Fitting a helical minibinder to a mycobacterial DUF222 protein

A site made of exposed backbone, small polar side chains, two arginines and a little hydrophobic surface poses a chemical problem: a binder must replace the hydrogen bonds to water that it breaks on arrival. Here the site belonged to a DUF222 domain-containing protein from an unclassified Mycobacterium.

Target sequence: MNVSQVSQVTQKLQVARNLVAQGWIAGGHVSLGTDGLRRYCARGALNKAFFGRATSQAEMTPDDELRLAQRLLAEAMHGSVLDGSDATAIRHAISTWNDSRAGRNPKAHVLAAFDMAIAECQRLEAHAE

Starting minibinder, 63 residues: QSPSERRRRMLAMLIAILRALKKMLKAYLRMGGLSPETEKIIRKMIMEIEDMLEDLIDAIEQA

Co-folded model of the target and the binder:
Amino acid sequence: MNVSQVSQVTQKLQVARNLVAQGWIAGGHVSLGTDGLRRYCARGALNKAFFGRATSQAEMTPDDELRLAQRLLAEAMHGSVLDGSDATAIRHAISTWNDSRAGRNPKAHVLAAFDMAIAECQRLEAHAE
Amino acid sequence: QSPSERRRRMLAMLIAILRALKKMLKAYLRMGGLSPETEKIIRKMIMEIEDMLEDLIDAIEQA
């Protein structure tokens, strides 16, 4: 991927992070909170950032930028390299991790994973020429 | 209550009903013992419900 493509992935990850920061959920792509604000899971936020819609079917179509974003996020969540996993396994790993967050502040765990993915994408951006 | 507030409440009720239906369908999948064909239909219904939920949320914001 060229530097322009990697820069787009960084930007999309940042947008998705901001959506989760506004509101987080488990067990669904998008929801309406009691405060009237939208809430997103990590996967839904990424879909919203890429396609304008959290439930977008475009997620199933091959796209190098989307695949990189999803892989970086999944690897940040799991703390390991996932090179052998296909796109379906990566998406499932994101949803399963997101939905299994426990404790007082599960949003903070998801935001930390996004921050790690963004930092790695920025590192890749710096090495893309 | 204004007409727009009534409409917003009605949309929120529809969202709550669809969320409950999705939850029931997911529980049905977890029970097991369903044919592969039946599981496929239920998974498709869940996907369609999630799509409708996003449409209803959009409708509330435009109201």
């Amino acid at each position: 991927m060229n530097v322009s493509q990697v820069s787009q992935v960084t930007q999309k990850l940042q947008v998705a992070r901001n959506l989760v920061a506004q509101g987080w959920i488990a067990g669904g792509h998008v929801s309406l909170g009691t405060d009237g604000l939208r809430r997103y899971c990590a996967r839904g936020a990424l879909n919203k950032a890429f396609f304008g819609r959290a439930t977008s079917q475009a997620e199933m179509t091959p796209d190098d930028e989307l695949r990189l974003a999803q892989r970086l996020l999944a690897e940040a969540m799991h703390g390991s390299v996932l090179d052998g996993s296909d796109a379906t396994a990566i998406r499932h790993a994101i949803s399963t991790w997101n939905d299994s967050r426990a404790g007082r502040n599960p949003k903070a765990h998801v935001l930390a994973a996004f921050d790690m993915a963004i930092a790695e994408c920025q590192r890749l951006e710096a090495h893309a020429e | 209550q204004s007409p727009s507030e009534r409409r917003r409440r009605m949309l929120a009720m529809l969202i709550a009903i669809l969320r409950a239906l999705k939850k029931m369908l997911k529980a049905y999948l977890r029970m097991g013992g369903l044919s592969p064909e039946t599981e496929k239909i239920i998974r498709k219904m869940i996907m369609e419900i999630e799509d409708m939920l996003e449409d209803l949320i959009d409708a509330i914001e435009q109201a």

All structures and outcomes below were predicted by computation at the interface, and none was measured. Each trial altered the current lead, meaning the best design so far. Residues belong to the binder unless marked as the target's.

1. Once E50→D/D58→L was introduced, the binder was predicted to hold the target far more loosely. In the starting design, E50 on helix 2 hydrogen-bonded to target H29, and D58 formed salt bridges with target R38 and R53. The variant could not be placed reliably. Losing those bridges was a plausible cause, but neither change was tested alone, and both were dropped.

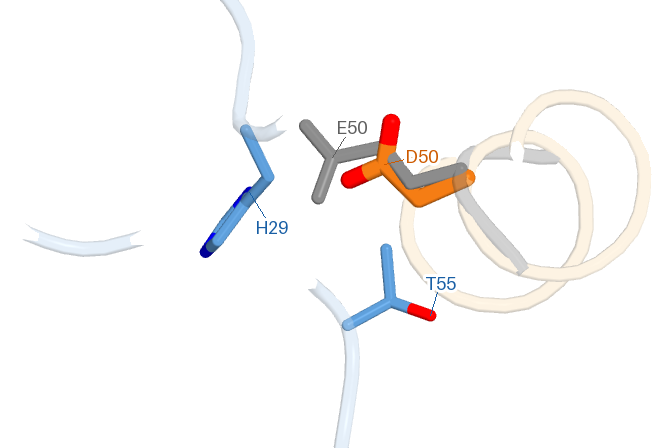
E50→D overlaid on the earlier pose, with the old side chain gray, the new one orange, and target H29 and T55 blue. In every panel, a dashed line is a polar contact in that particular model; the text goes by what most predictions agree on, which may be fewer bonds.

2. Variant K22→R was predicted to be affinity-enhancing. On helix 1, lysine had hydrogen-bonded to the backbone of target G27. Arginine kept that bond, added one to the backbone of target V30 and rested against target G28, probably helped by its broad head and extra hydrogen-bond donors. K26 and E50 also gained contacts, and this became the current lead.

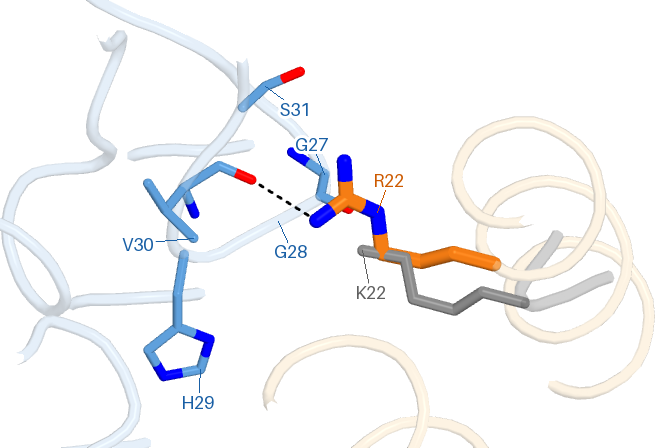
K22→R beside target G27, G28, H29, V30 and S31.

3. With E54→Q, the complex was expected to form less readily. This helix 2 glutamate had paired with target R53 and hydrogen-bonded to target A54 and T55. Glutamine kept only packing against target R53 and the bond to target A54's backbone, suggesting that a neutral amide could not replace the carboxylate.

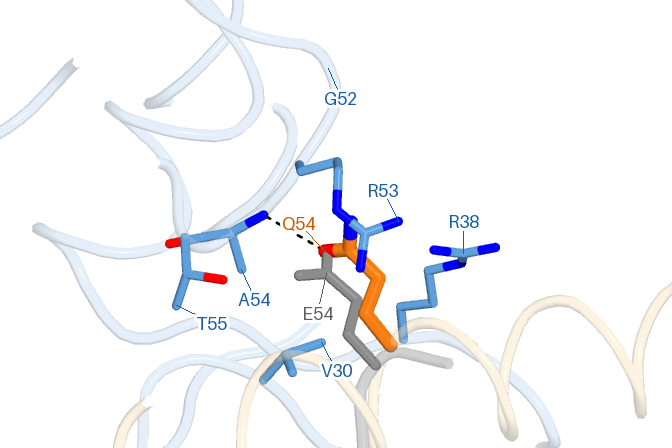
E54→Q among target V30, R38, G52, R53, A54 and T55.

4. Swapping in E50→I gave a far weaker predicted binder. Glutamate had lain against target G28 and H29, bonding to the histidine's backbone and side chain. No dependable pose emerged for the variant, perhaps because an isoleucine side chain cannot make hydrogen bonds.

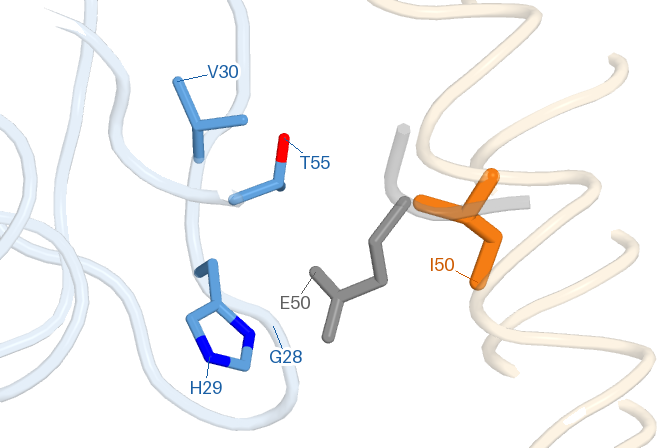
E50→I overlaid on the earlier pose, near target G28, H29, V30 and T55.

5. In mutant R22→Q, modelled binding was diminished. Glutamine only grazed target G27 and G28, giving up arginine's backbone bonds, and R19 shifted from target S31 to G27. The shorter, neutral side chain seemed less able to hold this loop.

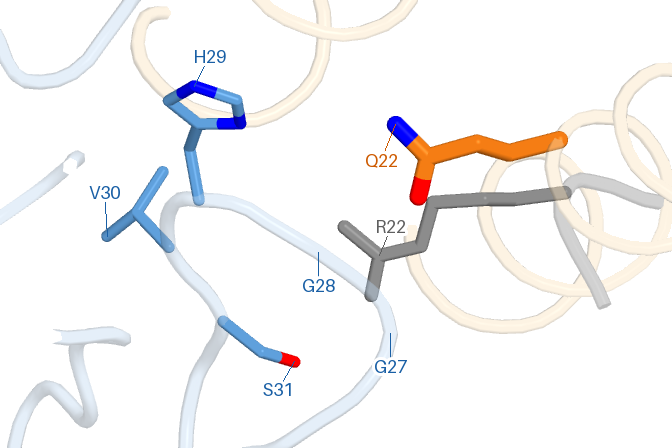
R22→Q beside target G27 through S31.

6. As I read the prediction, D51→R was a non-event for binding, so the lead stood. This helix 2 position lost its salt bridge to target R53 and its bond to target T55, but kept its backbone bond to target R53 and now touched target Q57. Its negative charge appeared dispensable.

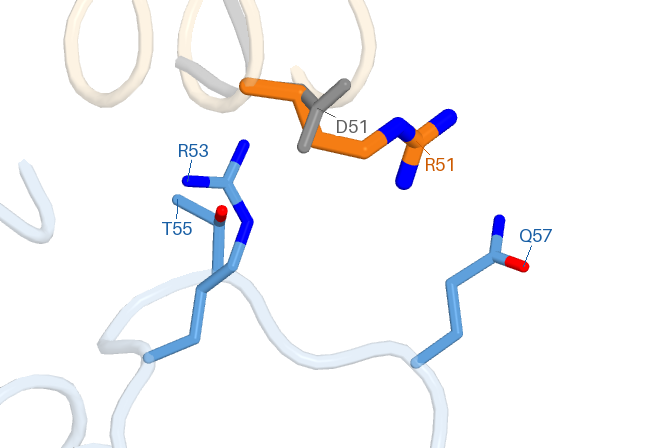
D51→R near target R53, T55 and Q57.

7. Once K26→N was in place, the binder was predicted to bind more tightly. This helix 1 lysine had packed against target G27, bonded to its backbone and paired with target D99. Asparagine kept only the backbone bond, so the contacts did not explain the gain. The change was carried forward.

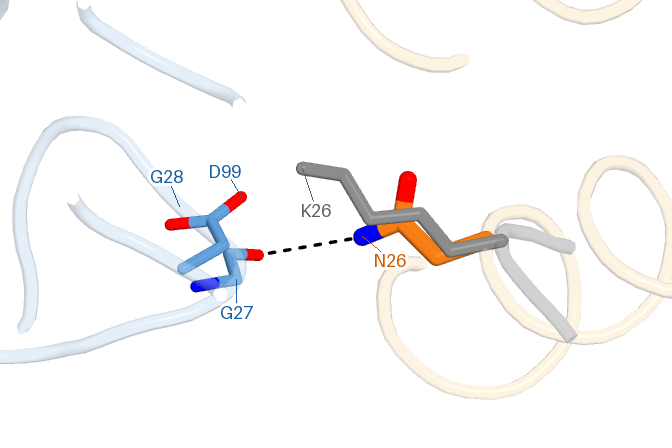
K26→N with target G27, G28 and D99.

8. Variant L53→I was computed to be affinity-lowering. Leucine, on helix 2, had made no lasting target contact, and isoleucine merely brushed target V30. The contacts offered no clear cause, although isoleucine, which branches close to the backbone, generally suits helices less well.

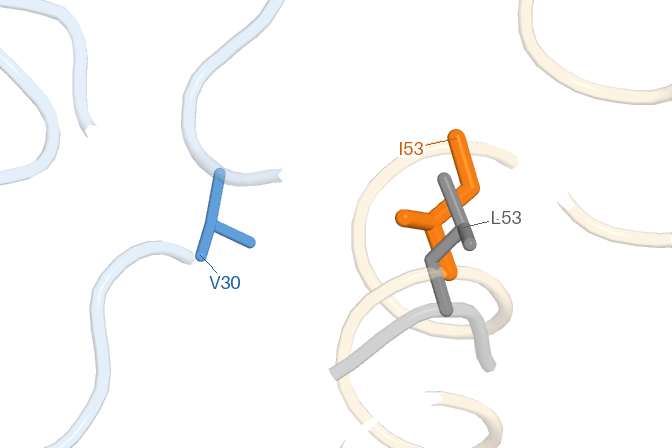
L53→I next to target V30.

9. After E54→D/I57→V, the complex was expected to form far less readily. E54 had engaged target V30, R53, A54 and T55, while I57 covered target S31, L32 and R38. Shortening both helix 2 side chains left no trustworthy pose, and their shares of the loss could not be separated.

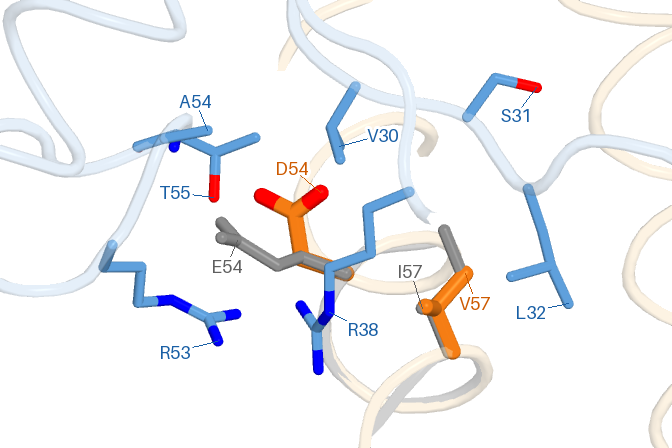
E54→D/I57→V overlaid on the earlier pose, with target V30 through L32, R38, and R53 through T55.

10. Swapping in R22→S produced a weaker binder in the model. Arginine had lain against target G28 and bonded to the backbone of target V30, whereas serine held no stable contact. N26 also lost its bond to target G27. As with glutamine, reach seemed to matter.

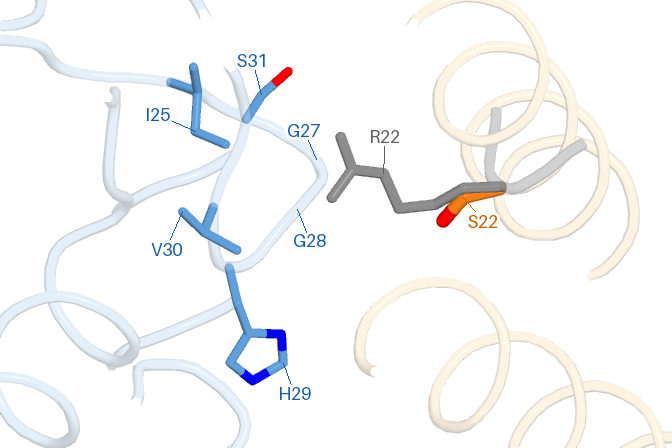
R22→S beside target I25 and G27 through S31.

11. In mutant I57→L, predicted binding was preserved. Leucine covered target S31, L32 and R38, as isoleucine had, and also reached target V30. The patch apparently accepted either hydrophobic shape, and the current lead kept I57.

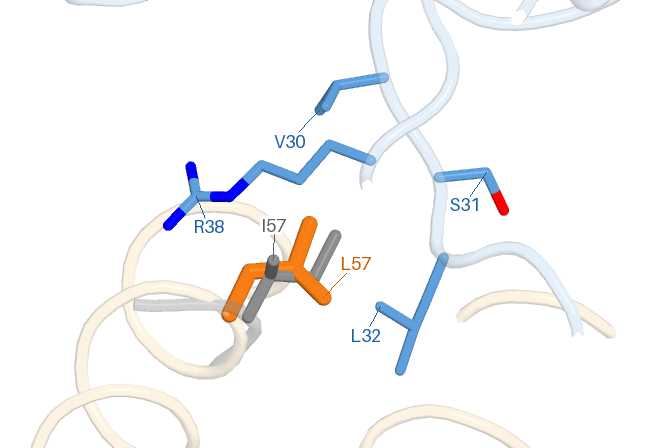
I57→L against target V30, S31, L32 and R38.

12. To my eye, D51→V made no real difference to computed binding. Valine gave up aspartate's salt bridge and backbone bond to target R53 and only skimmed target R53 and T55. The acid again looked optional, but the lead stayed unchanged.

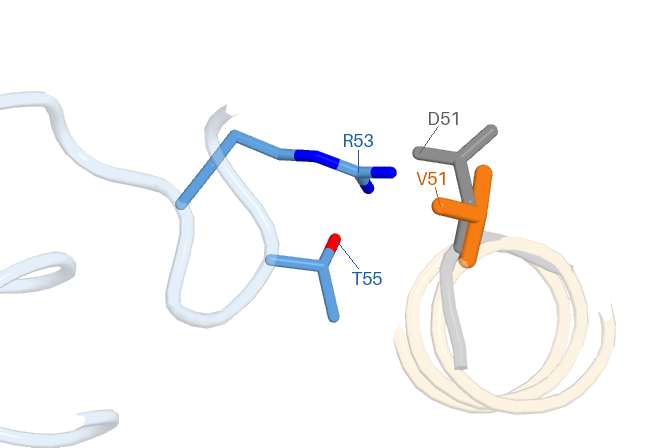
D51→V near target R53 and T55.

13. Once E50→D/D51→V was introduced, the binder was predicted to grip more tightly. D50 kept glutamate's contacts with target G28 and H29, while V51 traded the bonds to target R53 for packing against target T55. M47 settled onto target H29 and T55, and N26 onto target G27. Because D51→V alone had been neutral, E50→D appeared to make the difference, perhaps by letting helix 2 sit closer, though it may have needed the valine. Both joined the current lead.

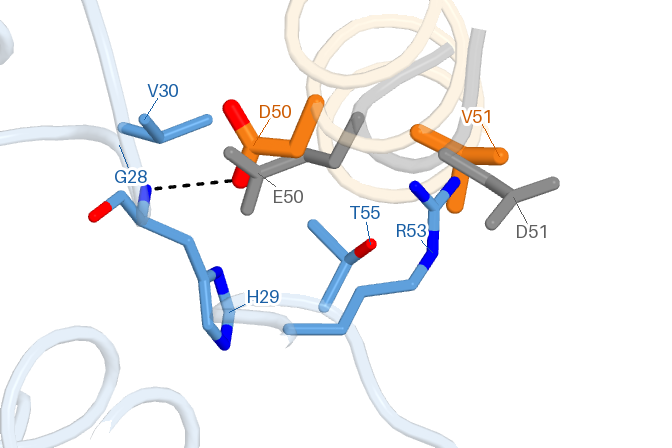
E50→D/D51→V with target G28, H29, V30, R53 and T55.

14. Variant E54→N was predicted to be strongly affinity-lowering. Asparagine still touched target R53 and bonded to the backbone of target A54, but lost the salt bridge and the bonds to target T55. Removing charge and length together probably accounted for the large drop.

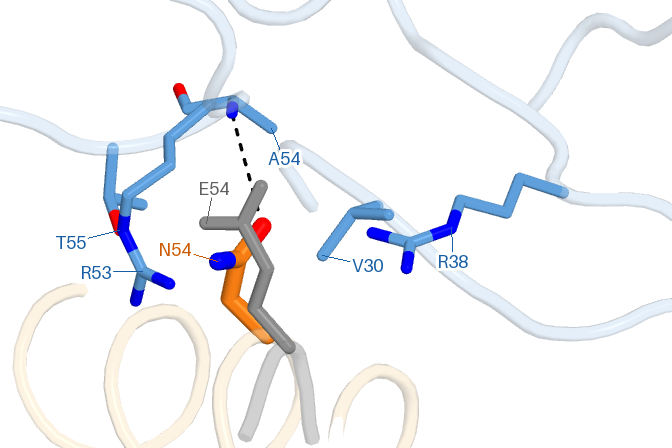
E54→N among target V30, R38, R53, A54 and T55.

15. With E54→D alone, the complex was expected to form less readily. Aspartate reproduced glutamate's contacts and added a salt bridge to target R38, yet M47 lost touch with target T55. The shorter acid may have reached its partners at a cost to the surrounding fit.

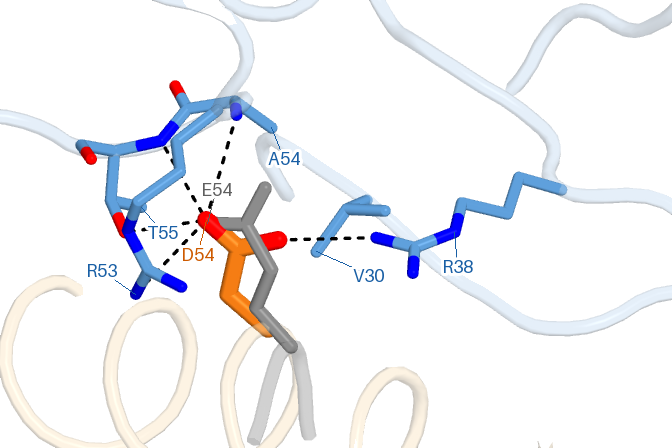
E54→D among target V30, R38, R53, A54 and T55.

16. Swapping in R19→D left predicted binding much like that of the current lead, which was retained. On helix 1, arginine's hydrogen bond to target S31 gave way to a glancing contact, and M47 lost its packing. Neither interaction appeared essential, so M47 was unlikely to explain the previous trial by itself.

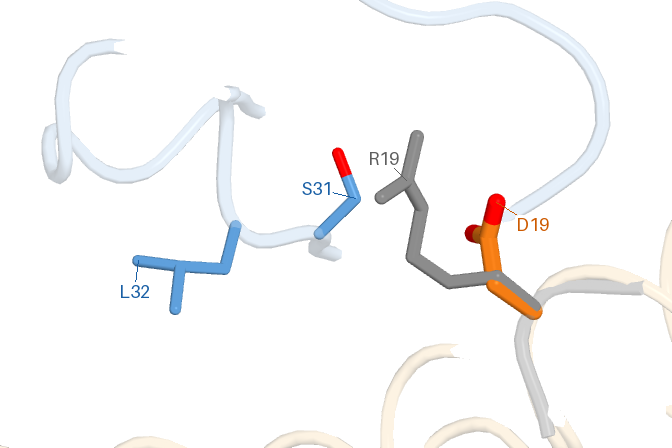
R19→D near target S31 and L32.

17. In mutant A12→V/A16→R, modelled binding was essentially preserved. Neither helix 1 position held a target contact before or after, although R19 moved its bond from target S31 to the backbone of target L32. The pair was not kept.

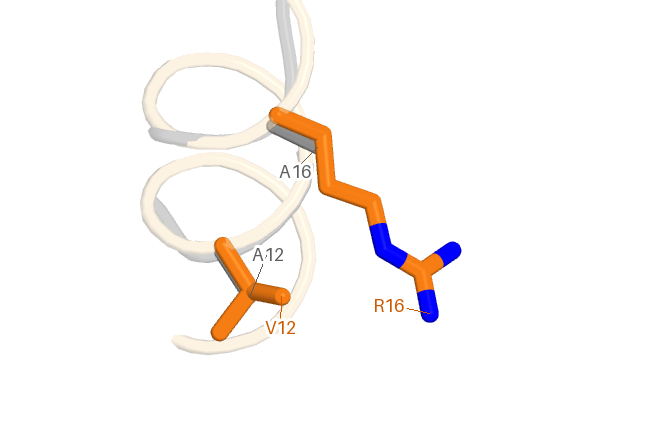
A12→V/A16→R, with no target residue close enough to draw.

18. The way I saw it, S2→T was neutral for predicted binding. Neither serine nor threonine at this loop position engaged the target steadily, and the current lead remained.

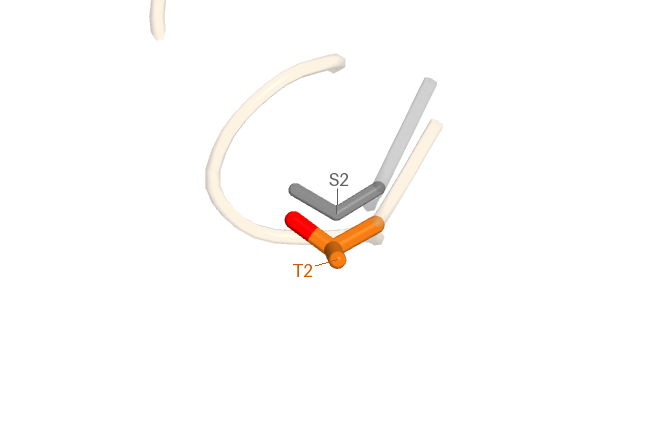
S2→T, with no target residue close enough to draw.

The best design came from trial 13 and carried K22→R/K26→N/E50→D/D51→V. It was predicted to bind far better than the start, with a confidently modelled interface.

Final sequence: QSPSERRRRMLAMLIAILRALRKMLNAYLRMGGLSPETEKIIRKMIMEIDVMLEDLIDAIEQA

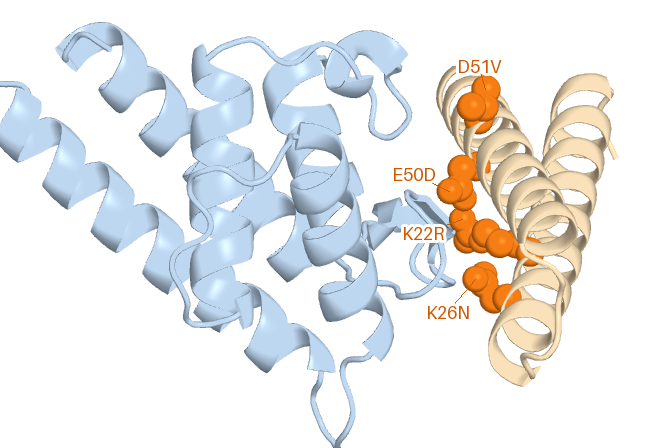
The final complex, with the target pale blue, the binder pale orange and the side chains that differ from the start as orange spheres.

For this target, the predictions favored acids of the proper length on helix 2. Position 54 did best as glutamate, facing target R53, A54 and T55, and position 50 as an acid bonded to target H29, preferably aspartate accompanied by V51. Isoleucine or leucine at 57 covered the patch around target L32. D55, D58 and E61 supplied further salt bridges to the target's R38 and R53, though none was tested alone. On helix 1, the predictions favored arginine at 22 and asparagine at 26, both bonding to exposed backbone between target G27 and V30. Positions 2, 12, 16, 19 and 51 tolerated the changes tried. The models argued against shortening or neutralizing E54, placing isoleucine at 50 or 53, and using a shorter, neutral side chain at 22.